The binder covered a surface of bacterial arsenate reductase (glutaredoxin) made up of several β-strands, a largely hydrophobic patch extending onto the C-terminal helix, and neighbouring loops that carried arginines. All structures were computed, and each outcome reflects a prediction about the interface rather than a measurement of affinity.

Target sequence: MSLLNENKIHYTVIEYLKNPLSFNDVLLLSKKLSLDPREFVRKNEKDFKENNLELMIEDKNKMAQSISKFPKIMERPILVKGDKAIIGRPPENILKLVQK

Starting binder sequence: SVTTGEIIVGPLPDPAYSASATIYLNDDGSVSIERNGVIVTYTEKQLEAAIEEAKEEVAKAEAKGDDEALTFADFLKLVLFLLREVLKEAQ

Predicted complex (target, then binder):
Amino acid sequence: MSLLNENKIHYTVIEYLKNPLSFNDVLLLSKKLSLDPREFVRKNEKDFKENNLELMIEDKNKMAQSISKFPKIMERPILVKGDKAIIGRPPENILKLVQK
Amino acid sequence: SVTTGEIIVGPLPDPAYSASATIYLNDDGSVSIERNGVIVTYTEKQLEAAIEEAKEEVAKAEAKGDDEALTFADFLKLVLFLLREVLKEAQ
């Protein structure tokens, strides 16, 4: 009860379809997730199939550019905390970041 | 501990969900949520009701079942887990 300044959580919301991540944002997110861009795309998305993005999968930079150009293909939700991030599917995954 | 994070998420059905928020546990056990400079404080009973309303929204979104609705359901679950972390510090 005496830990007022230690008992709070602040979060912001990024609606990535309104404010798409840039190429550099995607690369930074890849580093924070410790995942290659191919590991946080939704391959069943219309944009992924119609633009033959499977051909880009083996090139991290091309895949990251594709996510920036076609933001709907990105996996979500994602929680970012400092220099780490985690995909919130299933939602319980986020406990790994918020627990000490 | 203060936890600061960013939630990256698809379209949400109500712009109120897109506001930044700060959740704190007060000395008397109540919880305050600040959004856009407005603070709302929930007694324990009021918080229980708010949590139940959020769970109903999750169930409604899951019943719709489309991709946008499921993303919304997962967003609400994330916020409920964050709230749980704040309440855990009270125990």

In this 91-residue minibinder, the first two strands made backbone hydrogen bonds with the target between Asn7 and Tyr16, and the first also paired with target Ile78 and Val80. The second helix lay against target Pro77, Pro91, Ile94 and Leu95 and formed salt bridges with the arginines. Each step made one or two substitutions in the binder and was compared with the baseline, the best design up to that point.

In step 1, Gly10 to Asn made predicted affinity much lower. The glycine, in the first strand, had only grazed target Glu15, Tyr16 and Arg76, whereas asparagine formed a hydrogen bond to Tyr16. The loss despite this bond suggested that the position needed the small size or backbone freedom of glycine.

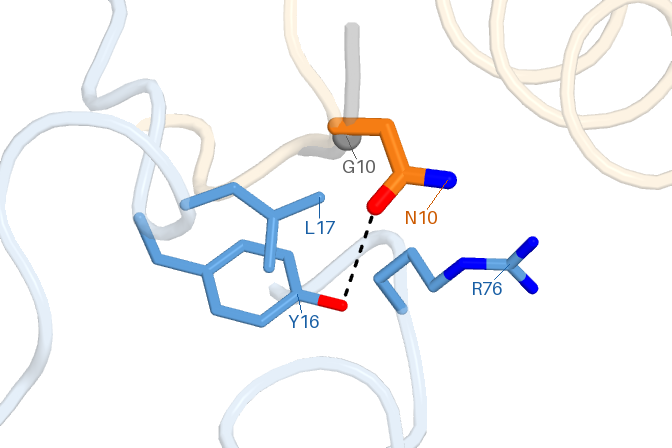
Gly10 to Asn near target Tyr16, Leu17 and Arg76, with the old residue in gray, the new in orange and the target's residues in blue. These views use one predicted model apiece and draw its polar contacts as dashes; some don't hold up in repeat predictions, and the text doesn't count them.

Step 2, Ile23 to Val, gave a much lower predicted affinity. The isoleucine, in the second strand, had shared backbone hydrogen bonding with target Ile9. Valine is only one carbon smaller, but the variant could not be placed reliably on the target, so the cause remained unclear.

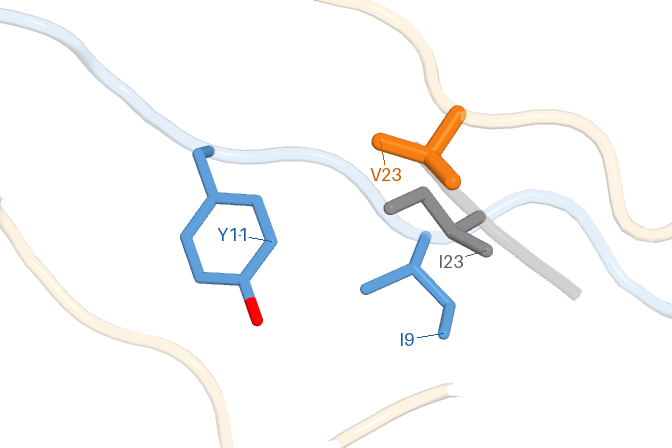
Ile23 to Val beside target Ile9 and Tyr11.

Step 3 combined Val2 to His with Arg35 to Val, and predicted affinity fell steeply. Val2 had rested against target Lys8 and Arg35 had brushed target Tyr11, but neither replacement held a steady contact. Contacts along binder residues 18 to 21 also shifted, and the loss could not be assigned to either substitution alone.

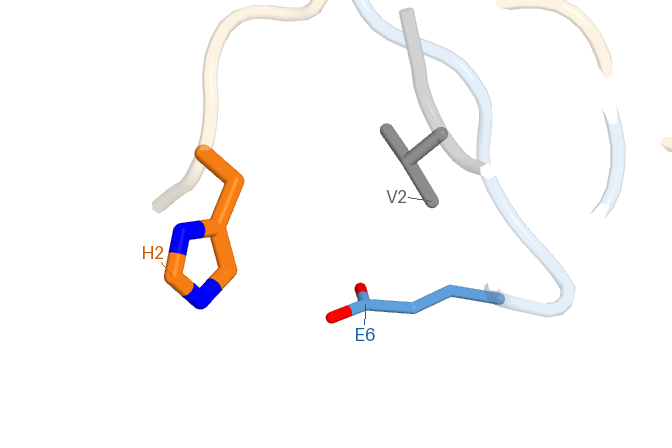
Val2 to His near target Glu6, with the old binder laid onto the new pose.

With Val2 to Tyr in step 4, predicted affinity was higher, and the variant became the baseline. Both residues lay against target Lys8 near the start of the first strand. The broad tyrosine ring may have covered the aliphatic part of the lysine better than valine or the smaller, more polar histidine.

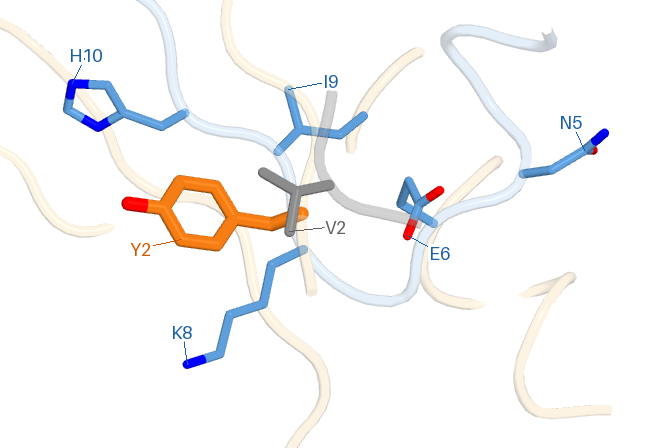
Val2 to Tyr near target Glu6, Lys8 and His10.

Gly10 to Lys, in step 5, left predicted affinity far below the baseline. The glancing contacts of glycine with target Glu15, Tyr16 and Arg76 gave way to a complex too uncertain to interpret. As with asparagine, a side chain may have been hard to accommodate here.

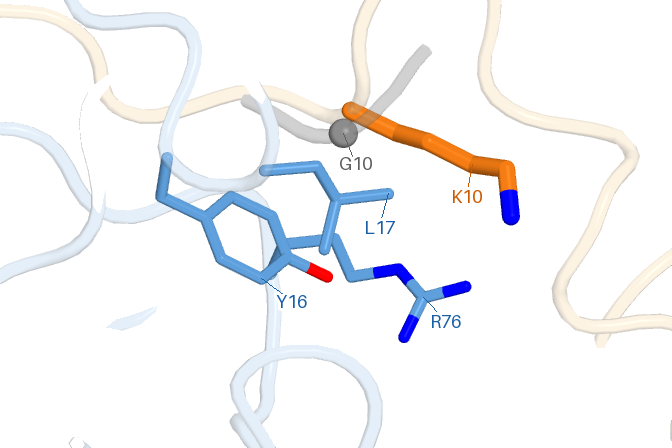
Gly10 to Lys near target Tyr16, Leu17 and Arg76.

Step 6 paired Gly5 to Tyr with Leu78 to Ile. Predicted affinity was much higher, and both were carried forward. Tyr5 kept the backbone hydrogen bonds to target His10 and Thr12 and added packing against target Ile9, Leu79, Lys81 and Val98. In the second helix, the isoleucine retained target Pro77 and Ile94 but lost Pro91 in this model. Filling the space left by glycine with an aromatic ring was a plausible source of the gain, although the two substitutions were not tested separately.

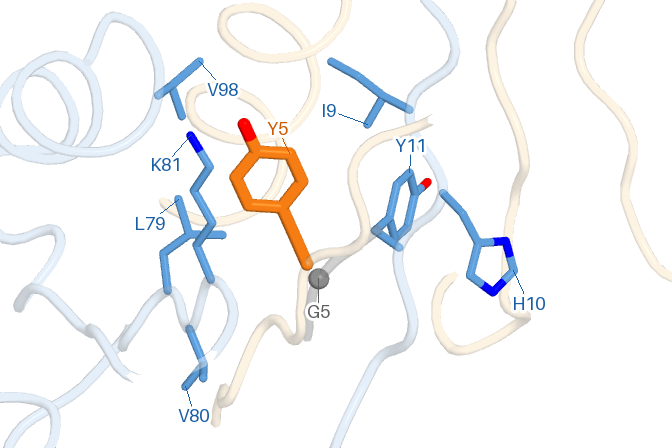
Gly5 to Tyr among target Ile9, Leu79, Lys81 and Val98.

In step 7, Gly10 to Tyr together with Glu85 to Phe lowered predicted affinity. Tyrosine lay against target Tyr16 and Leu17, where glycine had made little contact, and phenylalanine reached target Gln99 in addition to Val98. The extra packing did not explain the decline. Losing Gly10 again was a possible cause, but its effect was not isolated.

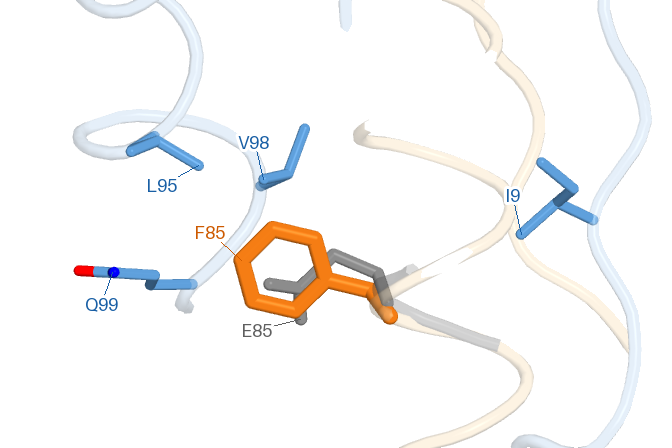
Glu85 to Phe near target Leu95, Val98 and Gln99.

Step 8 changed Ile7 to Tyr, and predicted affinity was much lower. Backbone pairing with target Thr12 and Ile14 survived, but the side chain exchanged target Tyr11 for Pro77 and Leu79. Binder Val9 lost its contact with target Pro77, as did binder Phe75 with target Val13, suggesting that the larger ring disturbed the packing around it.

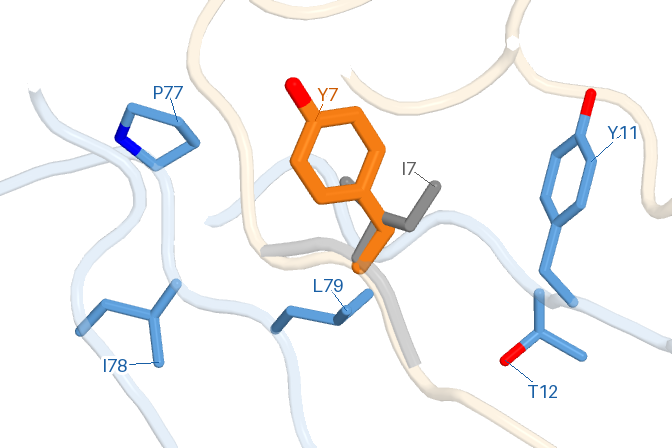
Ile7 to Tyr among target Tyr11, Pro77 and Leu79.

After Tyr5 to Glu in step 9, predicted affinity dropped sharply. Glutamate preserved the backbone hydrogen bonds and still touched target Leu79 and Lys81, but no longer reached Ile9 or Val98. A carboxylate probably suited this mostly nonpolar site poorly, even beside a lysine, which supported a role for the tyrosine ring.

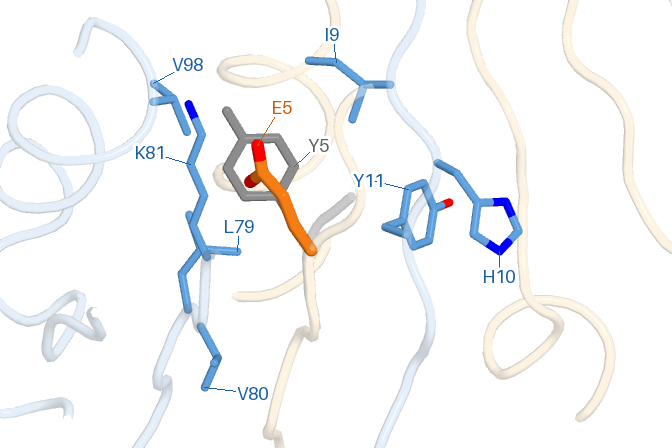
Tyr5 to Glu among target Ile9, Leu79, Lys81 and Val98.

Step 10, Leu82 to Arg, resulted in lower predicted affinity. The leucine had reached from the second helix to target Ile9, Tyr11 and Val98. Arginine kept Ile9 and Val98 but lost Tyr11, and placing its charge among hydrophobic side chains was probably costly.

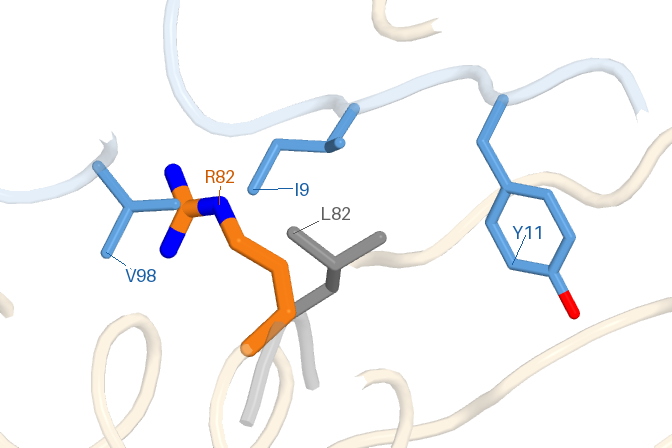
Leu82 to Arg beside target Ile9, Tyr11 and Val98.

In step 11, binder Ile78 to Tyr left predicted affinity about the same, and the baseline was retained. Tyrosine kept the contacts with target Pro77 and Ile94, extended to Leu79, Gly88 and Pro91, and hydrogen-bonded to the backbone of Pro77 and Gly88. Why these additions brought no benefit was not evident.

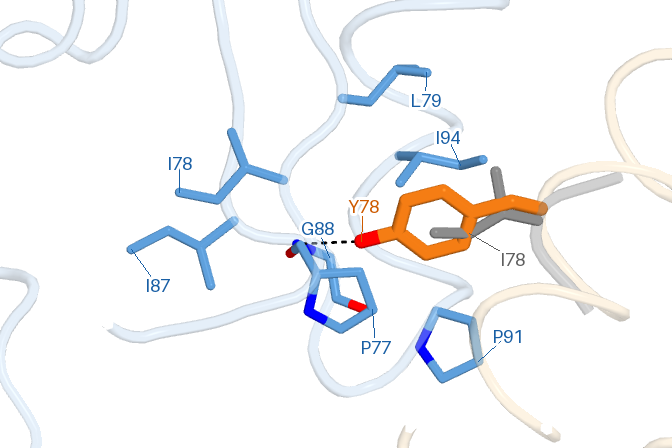
Binder Ile78 to Tyr among target Pro77, Leu79, Gly88, Pro91 and Ile94.

Step 12 introduced Ile23 to Phe and Asp28 to Tyr, with no clear change in predicted affinity, and neither was kept. Like isoleucine, phenylalanine paired with the backbone of target Ile9 and lay against target Tyr11. Loop position 28 had no lasting target contact in either form. Position 23 thus appeared to accept a larger hydrophobic residue more readily than a smaller one.

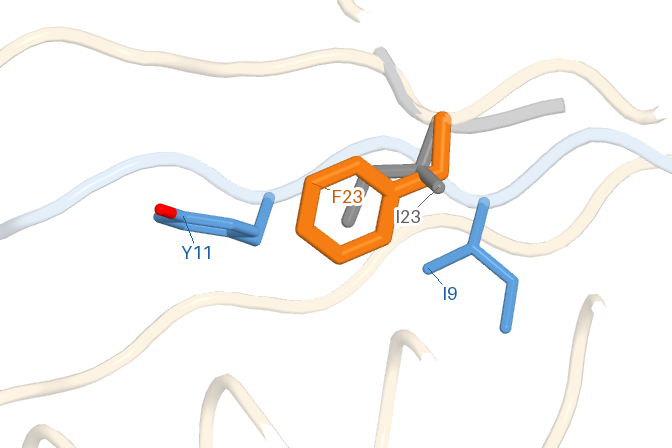
Ile23 to Phe beside target Ile9 and Tyr11.

Lys77 to Leu, in step 13, gave a higher predicted affinity and set a new baseline. Both side chains contacted target Pro91 from the second helix, and the nonpolar leucine was plausibly a better partner for the proline ring. A hydrogen bond also appeared elsewhere, between binder Ser1 and the backbone of target Glu6.

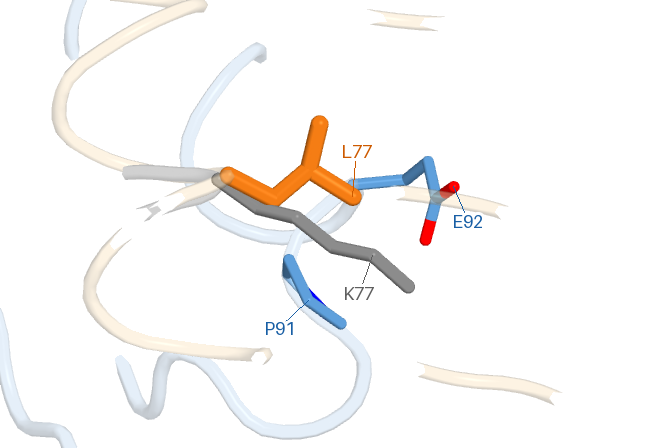
Lys77 to Leu beside target Pro91 and Glu92.

Step 14 changed Leu82 to Met, and predicted affinity stayed level. Methionine maintained the contact with target Ile9 and added target Leu79. It was not adopted, but its tolerance, set against the result for arginine, pointed to a preference for nonpolar side chains here.

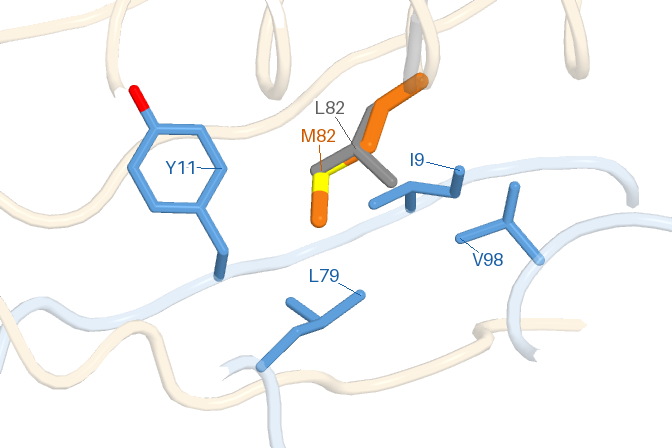
Leu82 to Met among target Ile9, Tyr11, Leu79 and Val98.

In step 15, Asp67 to Asn had little effect on predicted affinity and was not retained. Aspartate had formed salt bridges with target Arg42 and Arg76 while sitting close to the like charge of target Glu45. Asparagine only skimmed Arg42 and Glu45, so lost attraction and relieved repulsion may have offset each other.

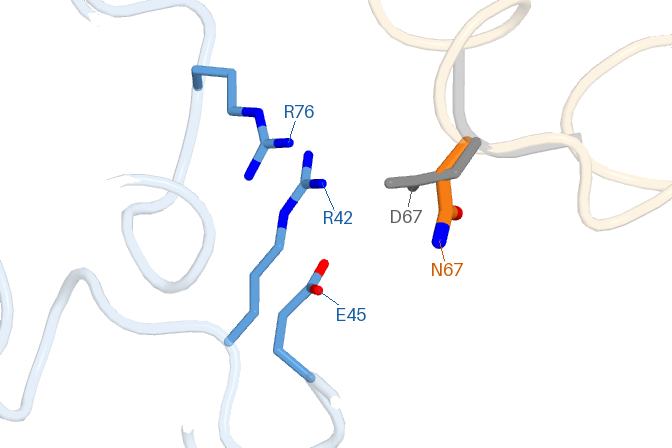
Asp67 to Asn near target Arg42, Glu45 and Arg76.

With Ser18 to Phe in step 16, predicted affinity was essentially unchanged, and serine stayed. This loop residue gave up its hydrogen bond and packing with target Glu15 for marginal contact with target Tyr11 and Val13. A new backbone hydrogen bond between binder Ala19 and target Val13 may have compensated.

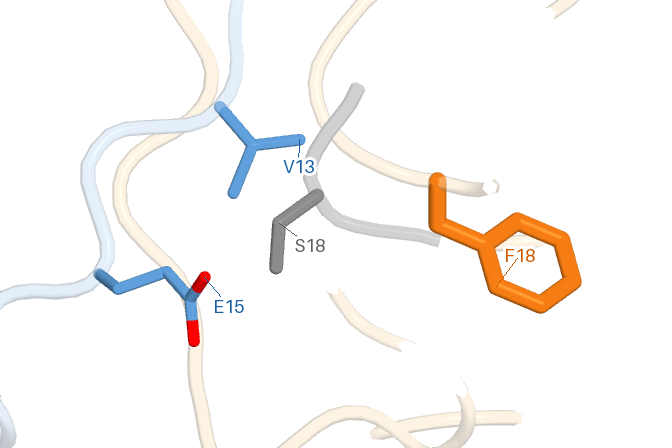
Ser18 to Phe near target Val13 and Glu15.

Step 17, Glu85 to Lys, produced a predicted affinity similar to that of the baseline, which remained in place. Glutamate had lain against target Val98 and Gln99, while lysine contacted target Ile9 and Val98 and hydrogen-bonded to the Val98 backbone. The sign of the charge seemed to matter little at this position.

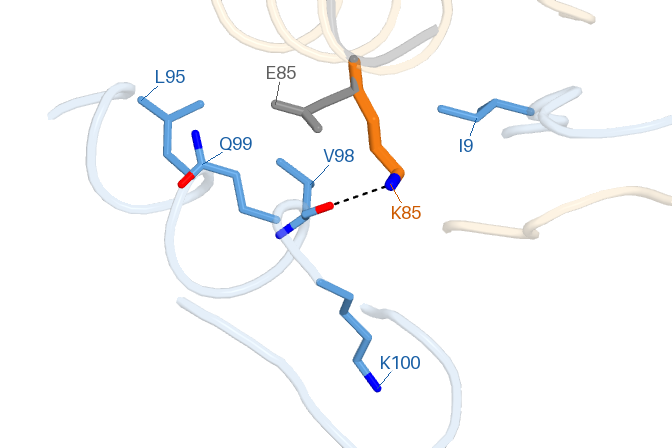
Glu85 to Lys near target Ile9, Val98 and Gln99.

In step 18, Phe81 to Leu made no appreciable difference to predicted affinity and was set aside. The ring had covered target Pro91, Glu92, Ile94 and Leu95, of which leucine kept only Ile94. Binder Leu82 gained a contact with that same isoleucine, perhaps making up for part of the lost packing.

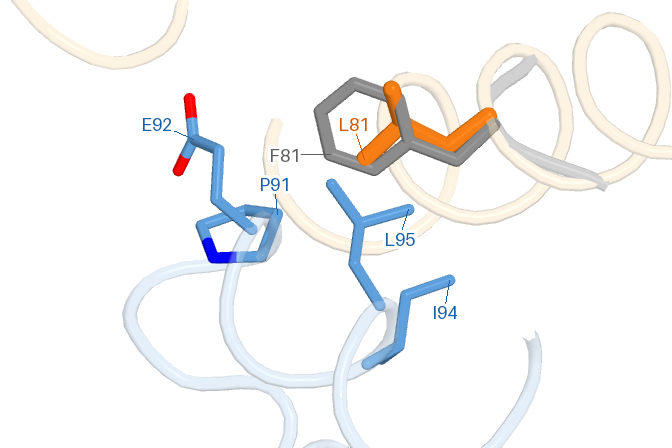
Phe81 to Leu beside target Pro91, Glu92, Ile94 and Leu95.

Asp74 to His, in step 19, left predicted affinity roughly where it had been, and the baseline stood. Histidine retained the packing against target Pro77, Arg89 and Pro91 but not the salt bridge to Arg89. Binder Asp67 formed a bridge to that arginine instead, which may have covered the loss.

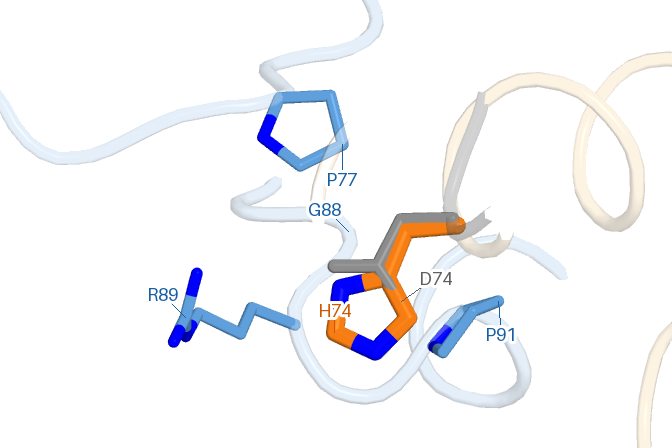
Asp74 to His near target Pro77, Arg89 and Pro91.

The best design overall was that of step 13, which carried Val2 to Tyr, Gly5 to Tyr, Lys77 to Leu and Leu78 to Ile. Its predicted affinity was much higher than that of the starting design, and its interface was modelled with confidence.

Final binder sequence: SYTTYEIIVGPLPDPAYSASATIYLNDDGSVSIERNGVIVTYTEKQLEAAIEEAKEEVAKAEAKGDDEALTFADFLLIVLFLLREVLKEAQ

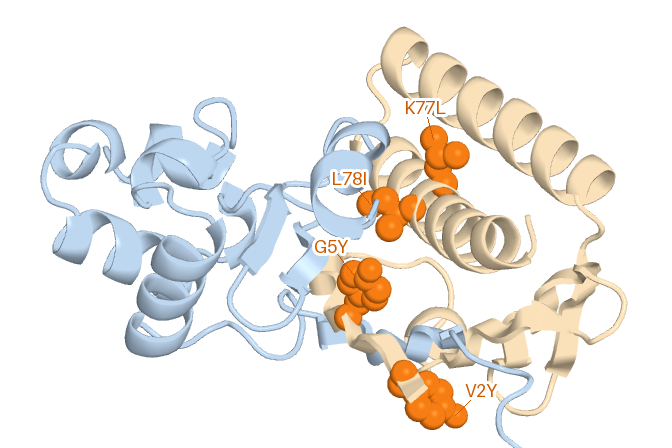
The final complex, with the target in pale blue, the binder in pale orange and the side chains that differ from the start as orange spheres.

Taken together, the predictions favored a binder that paired its first two strands with the target backbone and surrounded that pairing with well-fitted nonpolar side chains. In the first strand, they favored tyrosine at position 2 against target Lys8, tyrosine at position 5 against target Ile9, Leu79 and Val98, isoleucine at position 7 and glycine at position 10. Position 23 suited isoleucine or phenylalanine. Along the second helix, they favored leucine at position 77 over target Pro91 and leucine or methionine at position 82 against target Ile9, while positions 78 and 81 accepted either aliphatic or aromatic residues. Individual polar contacts at positions 18, 67 and 74, and the charge at position 85, could be altered with little effect, and added contacts alone did not ensure a gain. The predictions argued against replacing Gly10, enlarging Ile7 to tyrosine, shortening Ile23 to valine, or bringing a charge into the hydrophobic sites at positions 5 and 82.